Scientist: How does a small protein grip a site where a β-strand and greasy side chains lie among charges of both signs? The target is a PqqD family protein from Chloroflexota: MNETARYVTNPDVSCREEGPDGALLFNPDTNDVLVINITGLLIWQALSAPRTEAQVVAELRQRCHDVPEDAVAQDTHEFVERLLARGFVGIAAGNVES

The starting minibinder has 83 residues: SKEERKKLTKEIIKMMKKTRELSREVELTEEIQEAIKEYKKEMRELKERGASPEERREAREEFFDELVELIFEMLEKRQKELQ

The predicted pose of the binder on its target:
């Protein structure tokens, strides 16, 4: 169960914003390049600090009126999952000492 | 030019909105892949020489500036070939 899992951007990933319409991401560890749209950029920016998927979805609904409500949660989940799989984001451990 | 890059970026984003994709992986040319390979070799050499994390980060950012230019040139070329 990942209700408490918090995602955060990988600080090694480079981001070049190309105005309000989108951005490019480069992961130097995987050599992946990703073009993201404005919604993806908002998610990326929200994850500059550790956040759960629910927190990201809530922020998107507050900031974006044109994003379909029935797709927001699913789109966010799929995007974050893609980012995680390719190392663009990671799971913040909250610095748990084990 | 900067103006040409901004126009191309807008066109690519428009195409992405048609599919409701939040992101799109970019298929890189062999030229760009070779540039990345050379960059990775340079980064490994920096690490082996004991370069600080900050020095390595600066090298990454410098390469990223070059990579952005290469990618937009590639995307512009592909856009013209499709149209």
């Amino acid at each position: 169960m990942n209700e408490t899992a918090r995602y955060v951007t990988n600080p090694d990933v480079s981001c070049r914003e190309e105005g309000p319409d989108g951005a490019l991401l480069f992961n130097p560890d995987t050599n992946d390049v990703l073009v993201i749209n404005i919604t993806g950029l908002l998610i990326w920016q929200a994850l500059s600090a550790p956040r759960t998927e629910a927190q990201v979805v809530a922020e998107l609904r507050q900031r974006c009126h044109d994003v379909p409500e029935d797709a927001v949660a699913q789109d966010t989940h799929e995007f974050v999952e893609r980012l995680l799989a390719r190392g663009f984001v990671g799971i913040a451990a909250g610095n748990v000492e084990s | 030019s900067k103006e040409e890059r901004k126009k191309l970026t807008k066109e690519i984003i428009k195409m992405m909105k048609k599919t409701r994709e939040l992101s799109r992986e970019v298929e890189l040319t062999e030229e760009i892949q070779e540039a990345i390979k050379e960059y990775k070799k340079e980064m490994r050499e920096l690490k082996e020489r004991g370069a600080s994390p900050e020095e390595r980060r600066e090298a990454r950012e410098e390469f990223f500036d070059e990579l952005v230019e290469l990618i937009f040139e590639m995307l512009e070329k592909r856009q013209k070939e499709l149209q």

Colleague: It has to satisfy backbone hydrogen bonds, hydrophobic packing and charges together. A short binder strand and its flanking loops pair with target V33, V35 and N37, while binder helices 1 and 3 cover the neighboring surface. Every structure and outcome here comes from computation, with no affinity measured.

Scientist: What does R20K+L22E+E61A do to the binder?

Colleague: It is predicted to be tolerated, with no clear gain, so the parent sequence stays. In the loop, K20 loses the salt bridge to target D75. E22 keeps its backbone bond but trades hydrophobic packing for a bridge to target R82, close to the like-charged D75. E61 in helix 3 had little contact to lose.

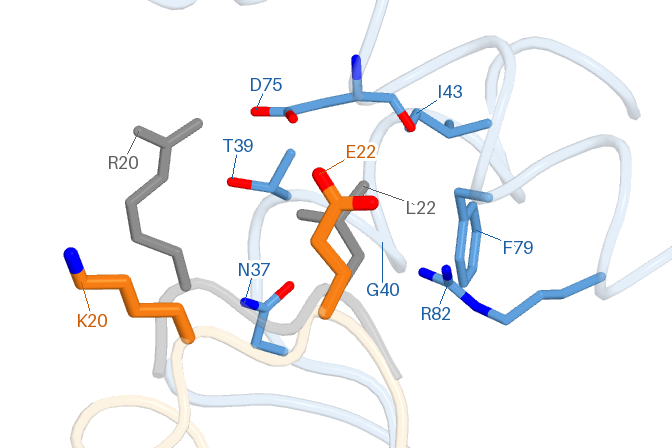
L22E and R20K near target N37, D75, F79 and R82, with old side chains gray, new ones orange and target residues blue. These views use one predicted model apiece and draw its polar contacts as dashes; a bond that most other predictions lack is treated as absent in the text.

Scientist: And I12R+D65E+L67R?

Colleague: The calculation strongly disfavors it and finds no reliable binding arrangement. Binder I12 grazed target V35, L67 lay against target F26, and D65 paired with target R16. Two arginines may be costly beside those nonpolar surfaces.

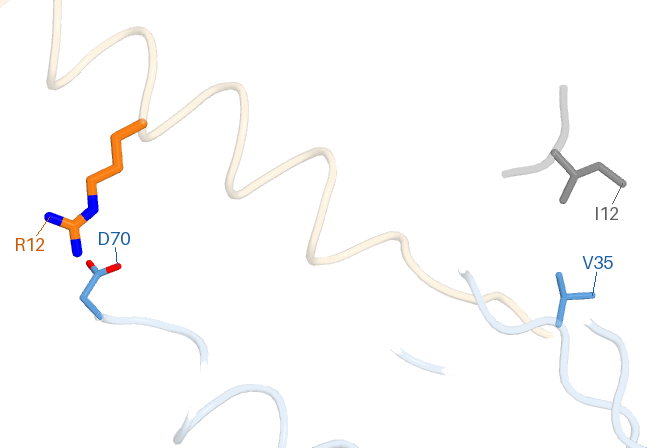
I12R overlaid on the parent pose, with target V35 and D70.

Scientist: What about K10R+R60M+V68Q?

Colleague: That is predicted to be highly advantageous, and it becomes the parent sequence. R10 in helix 1 gains a salt bridge to target D21. In helix 3, M60 exchanges a bridge to target D12 for packing against S14. Where valine only leaned on target R16, Q68 hydrogen-bonds to R16 and E18 and contacts L24. An amide can both donate and accept, which plausibly suits that charged pair, though the three contributions cannot be separated.

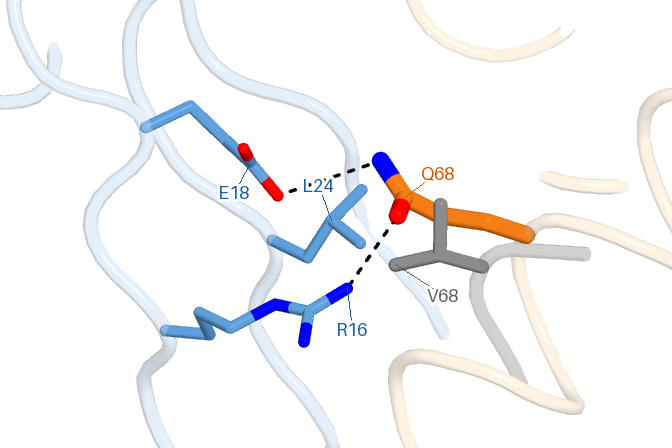
V68Q with target R16, E18 and L24, the old binder overlaid on the new pose.

Scientist: How does E21A+L28F+E61P fare?

Colleague: It is predicted to be severely damaging, leaving no dependable pose. Binder loop residues E21 and L28 contacted target N37 and N31 respectively, and in this parent E61 bridges to target R16. Proline removes that charge and may distort helix 3.

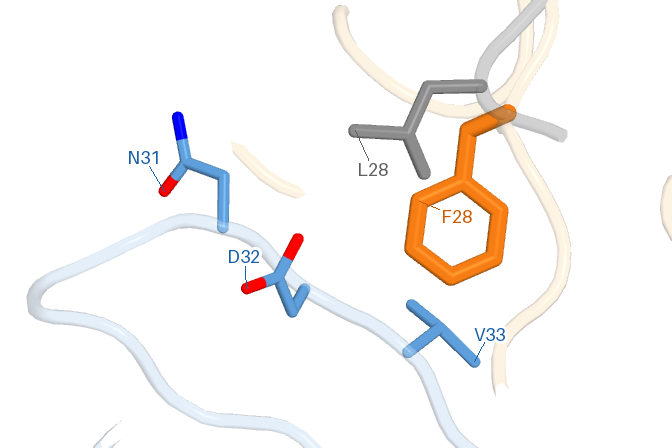
L28F overlaid on the parent pose, with target N31, D32 and V33.

Scientist: And V26I+E61K?

Colleague: Strongly disfavored by the calculation, again without a trustworthy pose. Binder V26 pairs with target V33, where extra bulk might crowd the backbone bond, while K61 would put a positive charge near target R16. Either could be responsible.

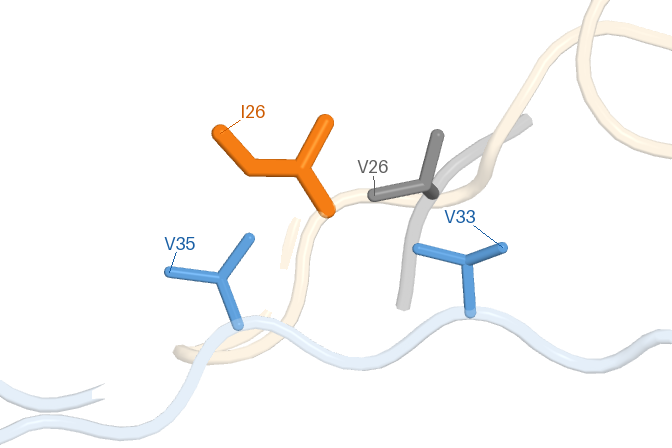
V26I overlaid on the parent pose, with target V33 and V35.

Scientist: What happens with F64Y+D65G+Q68E, all in helix 3?

Colleague: The mutant is predicted to be damaging. Y64 keeps most of the ring's packing and hydrogen-bonds to target S14, but G65 loses its bridge to target R16. E68 supplies another bridge to that arginine while sitting near target E18. Repulsion there, or glycine loosening the helix, may outweigh the gains.

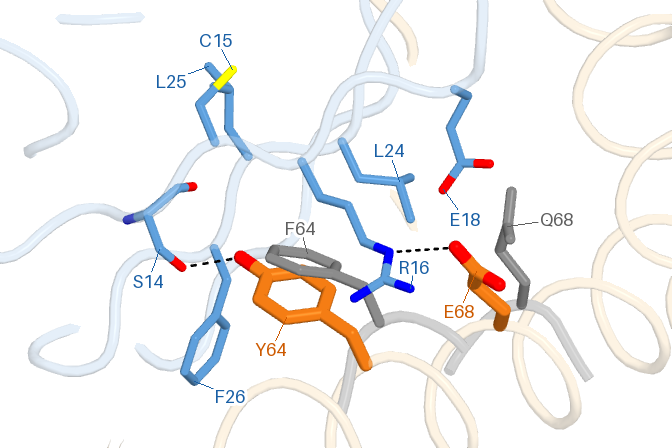
F64Y and Q68E with target S14, R16, E18, L24 and F26.

Scientist: What about T9F alone?

Colleague: It is favored by the calculation and carried forward. In the parent, this helix 1 threonine made no lasting contact. Phenylalanine reaches target E18, D21, G22, A23, L24 and V35, apparently filling unused space, although binder I13 and M16 give up some packing.

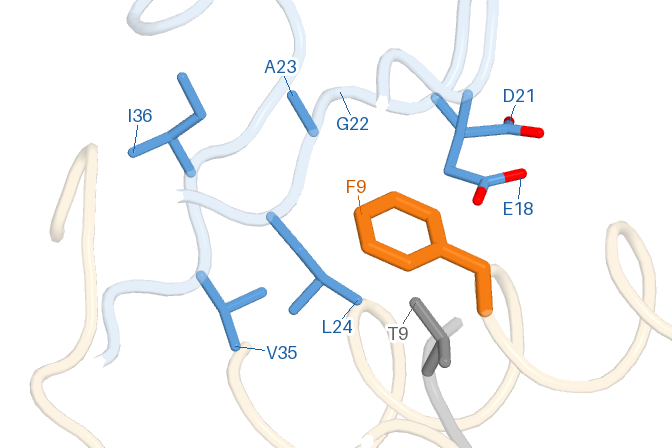
T9F with target E18, D21, G22, A23, L24 and V35.

Scientist: And F9K+L22Y+S23Y?

Colleague: The calculation disfavors it. K9 merely brushes target E18, surrendering the ring's packing. Y22 still lies against target F79, but Y23 in the strand loses serine's hydrogen bonds to target R82. Both losses probably matter.

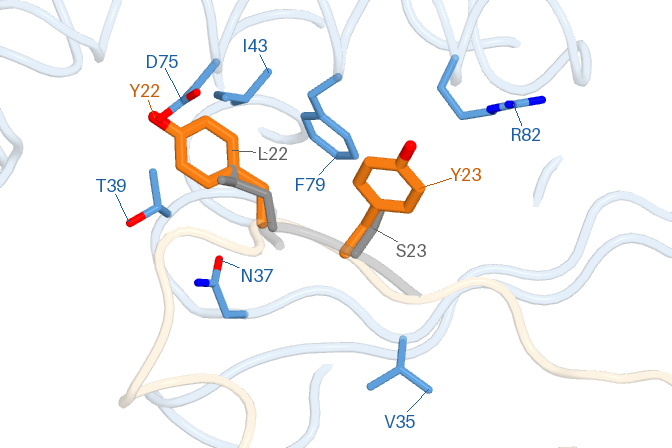
L22Y and S23Y with target T39, I43, D75, F79 and R82.

Scientist: How about I13L+I36L+Y39R?

Colleague: It is predicted to be very damaging. Both leucines retain their predecessors' partners, and L13 adds target D21. In helix 2, however, R39 abandons tyrosine's contact with target F26, making lost aromatic packing the likeliest cause.

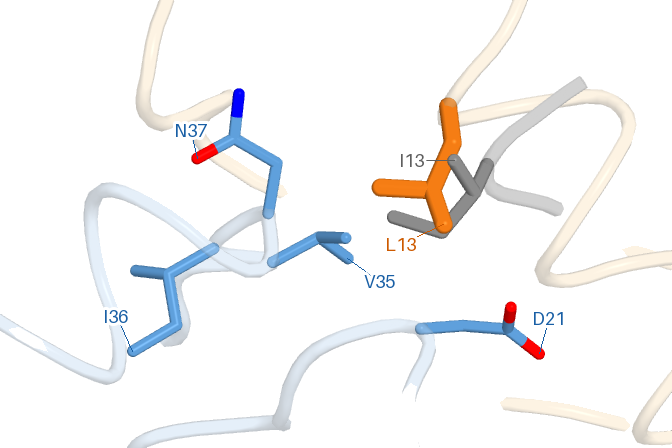
I13L with target D21, V35, I36 and N37.

Scientist: What does L28F do by itself?

Colleague: It is strongly disfavored by the calculation. The larger loop residue keeps target N31 and adds D32, while binder Q68 loses target L24. These small shifts do not explain so large a penalty.

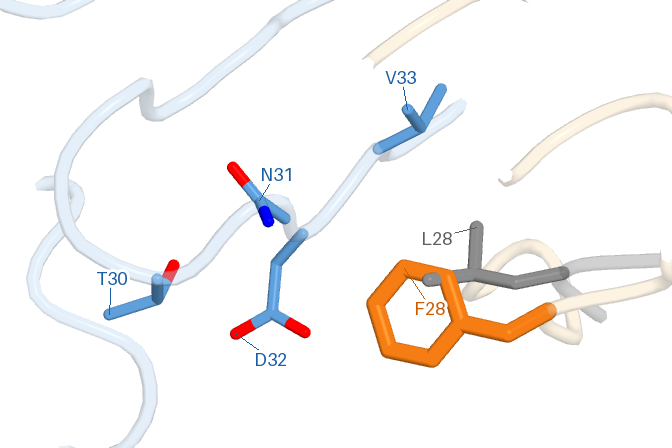
L28F with target T30, N31, D32 and V33.

Scientist: And Y39F+K40W+I71A?

Colleague: That is predicted to be severely damaging, and no convincing complex emerges. Binder K40 in helix 2 hydrogen-bonded to target N31 and the P28 backbone, which tryptophan is unlikely to reproduce. The other replacements remove a hydroxyl near target F26 and shrink a helix 3 side chain, so the blame may be shared.

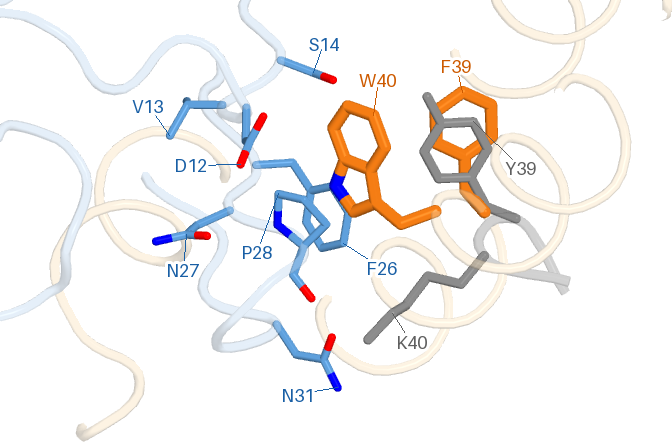
K40W and Y39F overlaid on the parent pose, with target F26, P28 and N31.

Scientist: What about I13Q+R24M+E25P?

Colleague: It is predicted to be tolerated, about level with the parent sequence, which is retained. Q13 hydrogen-bonds to the target backbone at D21 and I36. In the strand, M24 keeps its backbone bond to target V35 and adds packing, while P25 loses the salt bridge to target R86. Gains and losses may cancel.

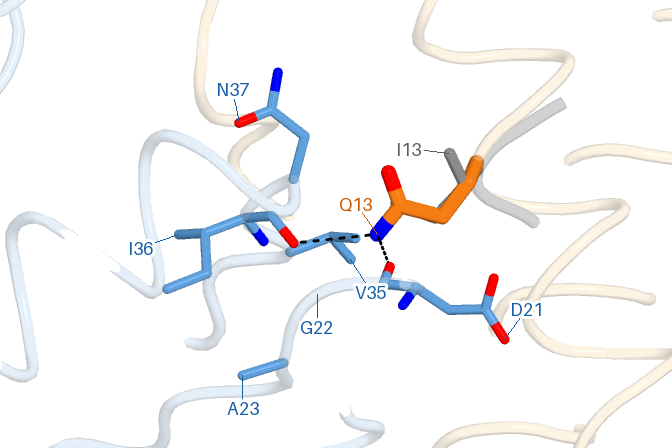
I13Q with target D21, I36 and N37.

Scientist: And I36M in the binder's helix 2?

Colleague: The calculation strongly disfavors it. Isoleucine rested against target F26 and N31, whereas methionine contacts P28 and N31. Losing F26 suggests that the branched side chain fits this surface better than a longer, flexible one.

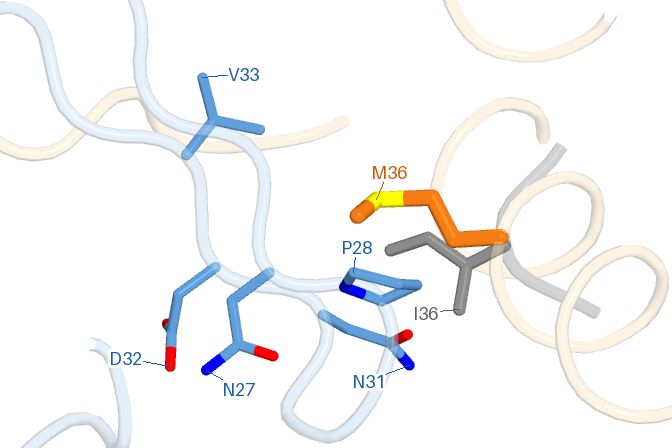
I36M with target P28, N31 and V33, the old binder overlaid on the new pose.

Scientist: How does I71L compare?

Colleague: It is predicted to be damaging. This helix 3 isoleucine only skimmed target L24, V33 and V35, and leucine drops V33. Shape may matter, but such light contacts offer little explanation.

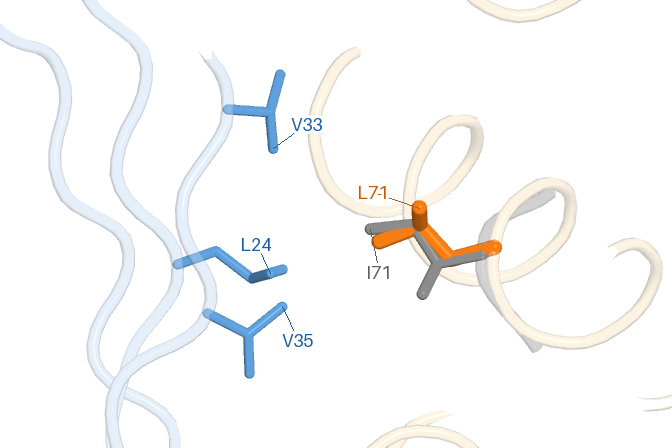
I71L with target L24, V33 and V35.

Scientist: What about I13L+M60K?

Colleague: It is predicted to be advantageous and becomes the parent sequence. L13 shifts from target N37 to E18, D21 and G22, partly taking over from binder F9, while K60 only grazes target S14. Binder K14, M16 and K17 gain contacts, suggesting that helix 1 settles differently. I13L also appeared in a disfavored mutant, so any benefit may depend on its companions.

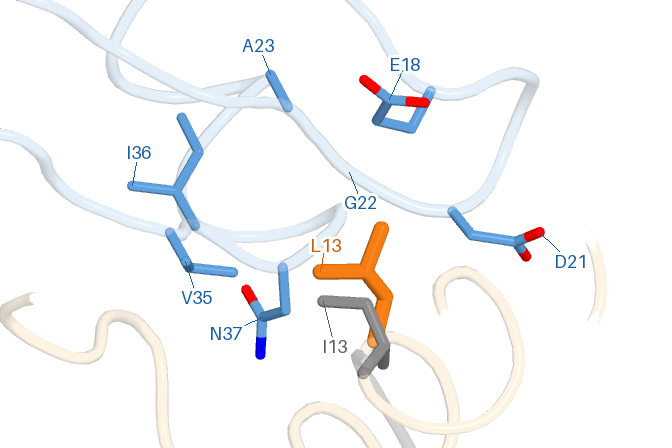
I13L with target E18, D21, G22 and N37.

Scientist: And M16V?

Colleague: That is disfavored by the calculation. The helix 1 methionine lay against target V35 and had a backbone hydrogen bond with N37. Valine scarcely reaches V35 and is probably too short.

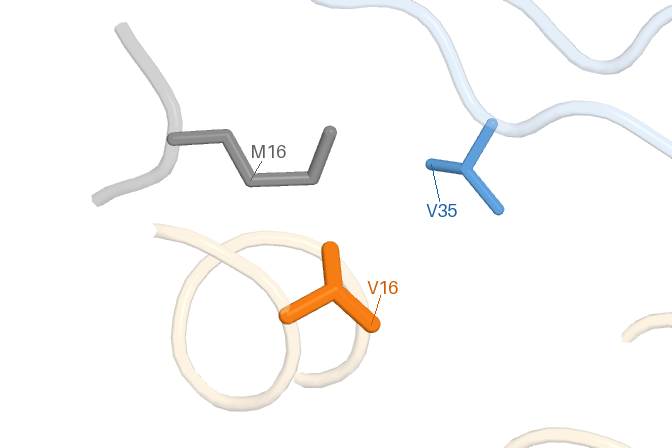
M16V with target V35, the old binder overlaid on the new pose.

Scientist: What does L22A+R24K+F63Y do?

Colleague: It is predicted to be highly damaging. A22 and K24 preserve their backbone bonds, and Y63 still meets target F26. Alanine keeps target F79 but loses T39 and D75, so reduced coverage is a plausible cause. Glutamate at 22 was tolerated earlier without that packing, though, which leaves the explanation incomplete.

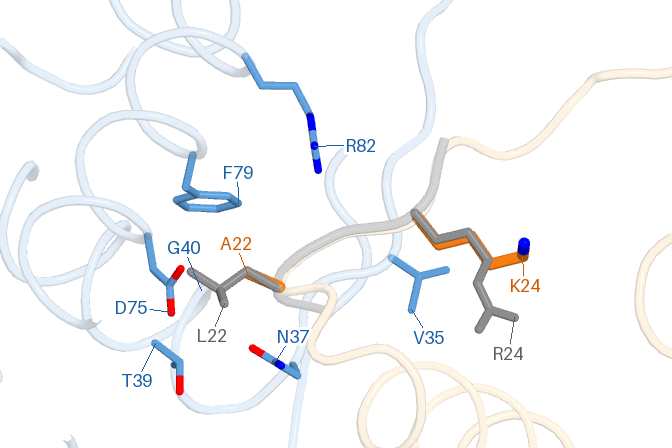
L22A and R24K with target V35, N37, T39, D75 and F79.

Scientist: And L28F+K47R+Q68L?

Colleague: The calculation disfavors it. F28 again reaches target D32, and position 47 in helix 2 has no stable contact either way. L68 trades a hydrogen bond to target E18 for packing against L24. Since L28F was damaging alone, the leucine's own effect is uncertain.

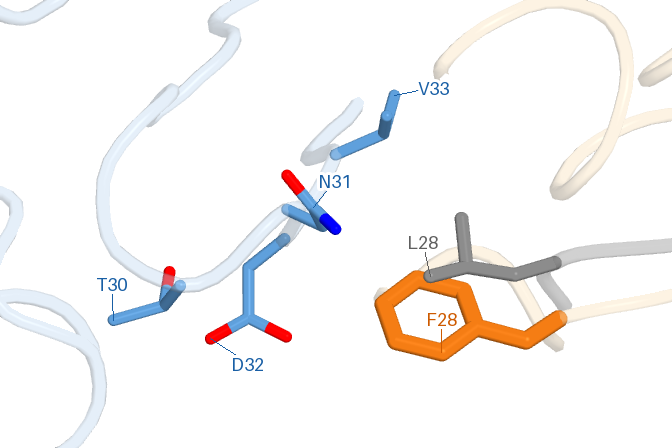
L28F beside target T30, N31, D32 and V33.

Scientist: How about R10N+K14R+F64E?

Colleague: It is predicted to be very damaging. Both helix 1 replacements lose touch with target D21. E64 gains a salt bridge to target R16 but leaves L24 and F26, and an ion pair probably cannot repay that lost hydrophobic cover.

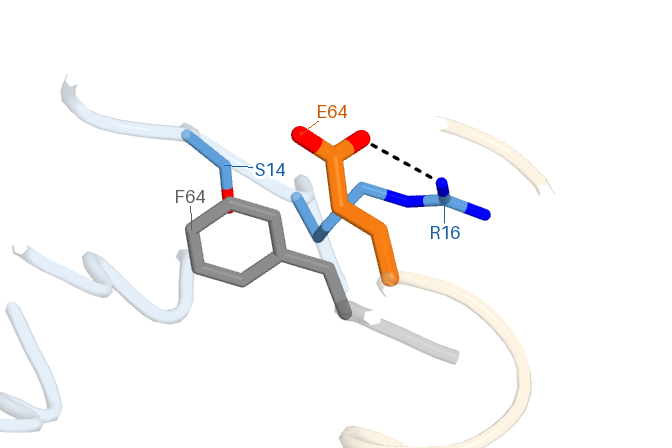
F64E with target S14 and R16, the old binder overlaid on the new pose.

Scientist: Which design comes out best overall?

Colleague: The one carrying T9F+K10R+I13L+R60K+V68Q, whose predicted interface is confident and far better than the starting one: SKEERKKLFREILKMMKKTRELSREVELTEEIQEAIKEYKKEMRELKERGASPEERREAKEEFFDELQELIFEMLEKRQKELQ

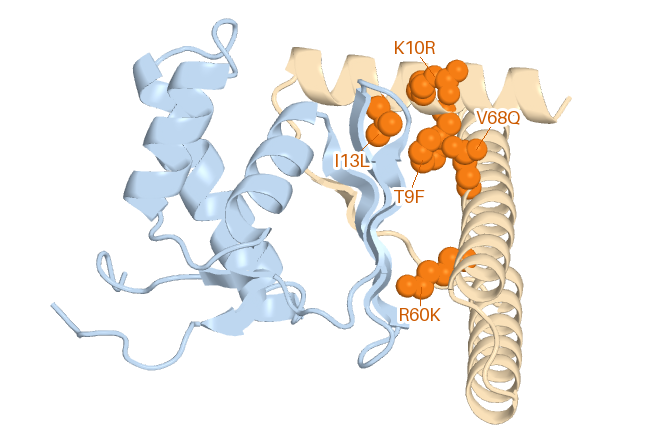
The final complex, with the target pale blue, the binder pale orange and side chains that differ from the start as orange spheres.

Scientist: So what does this target want from a binder?

Colleague: The predictions favor backbone pairing from binder positions 22, 24 and 26 to target N37, V35 and V33, surrounded by fitted hydrophobic side chains. That means an aromatic ring at 9, leucine at 13 and 22, a long methionine at 16, and binder I36, Y39, F63 and F64 around target F26. The favored design also matches polar partners: binder Q68 to target E18, S23 to target R82, K40 to target P28 and N31, and acids at 61 and 65 to target R16.

The predictions argue against phenylalanine at binder position 28, valine at 16, methionine at 36 and leucine at 71, each disfavored alone. Less directly, they discourage exchanging the aromatic rings at 9, 39 and 64 for charges, even when a new salt bridge forms.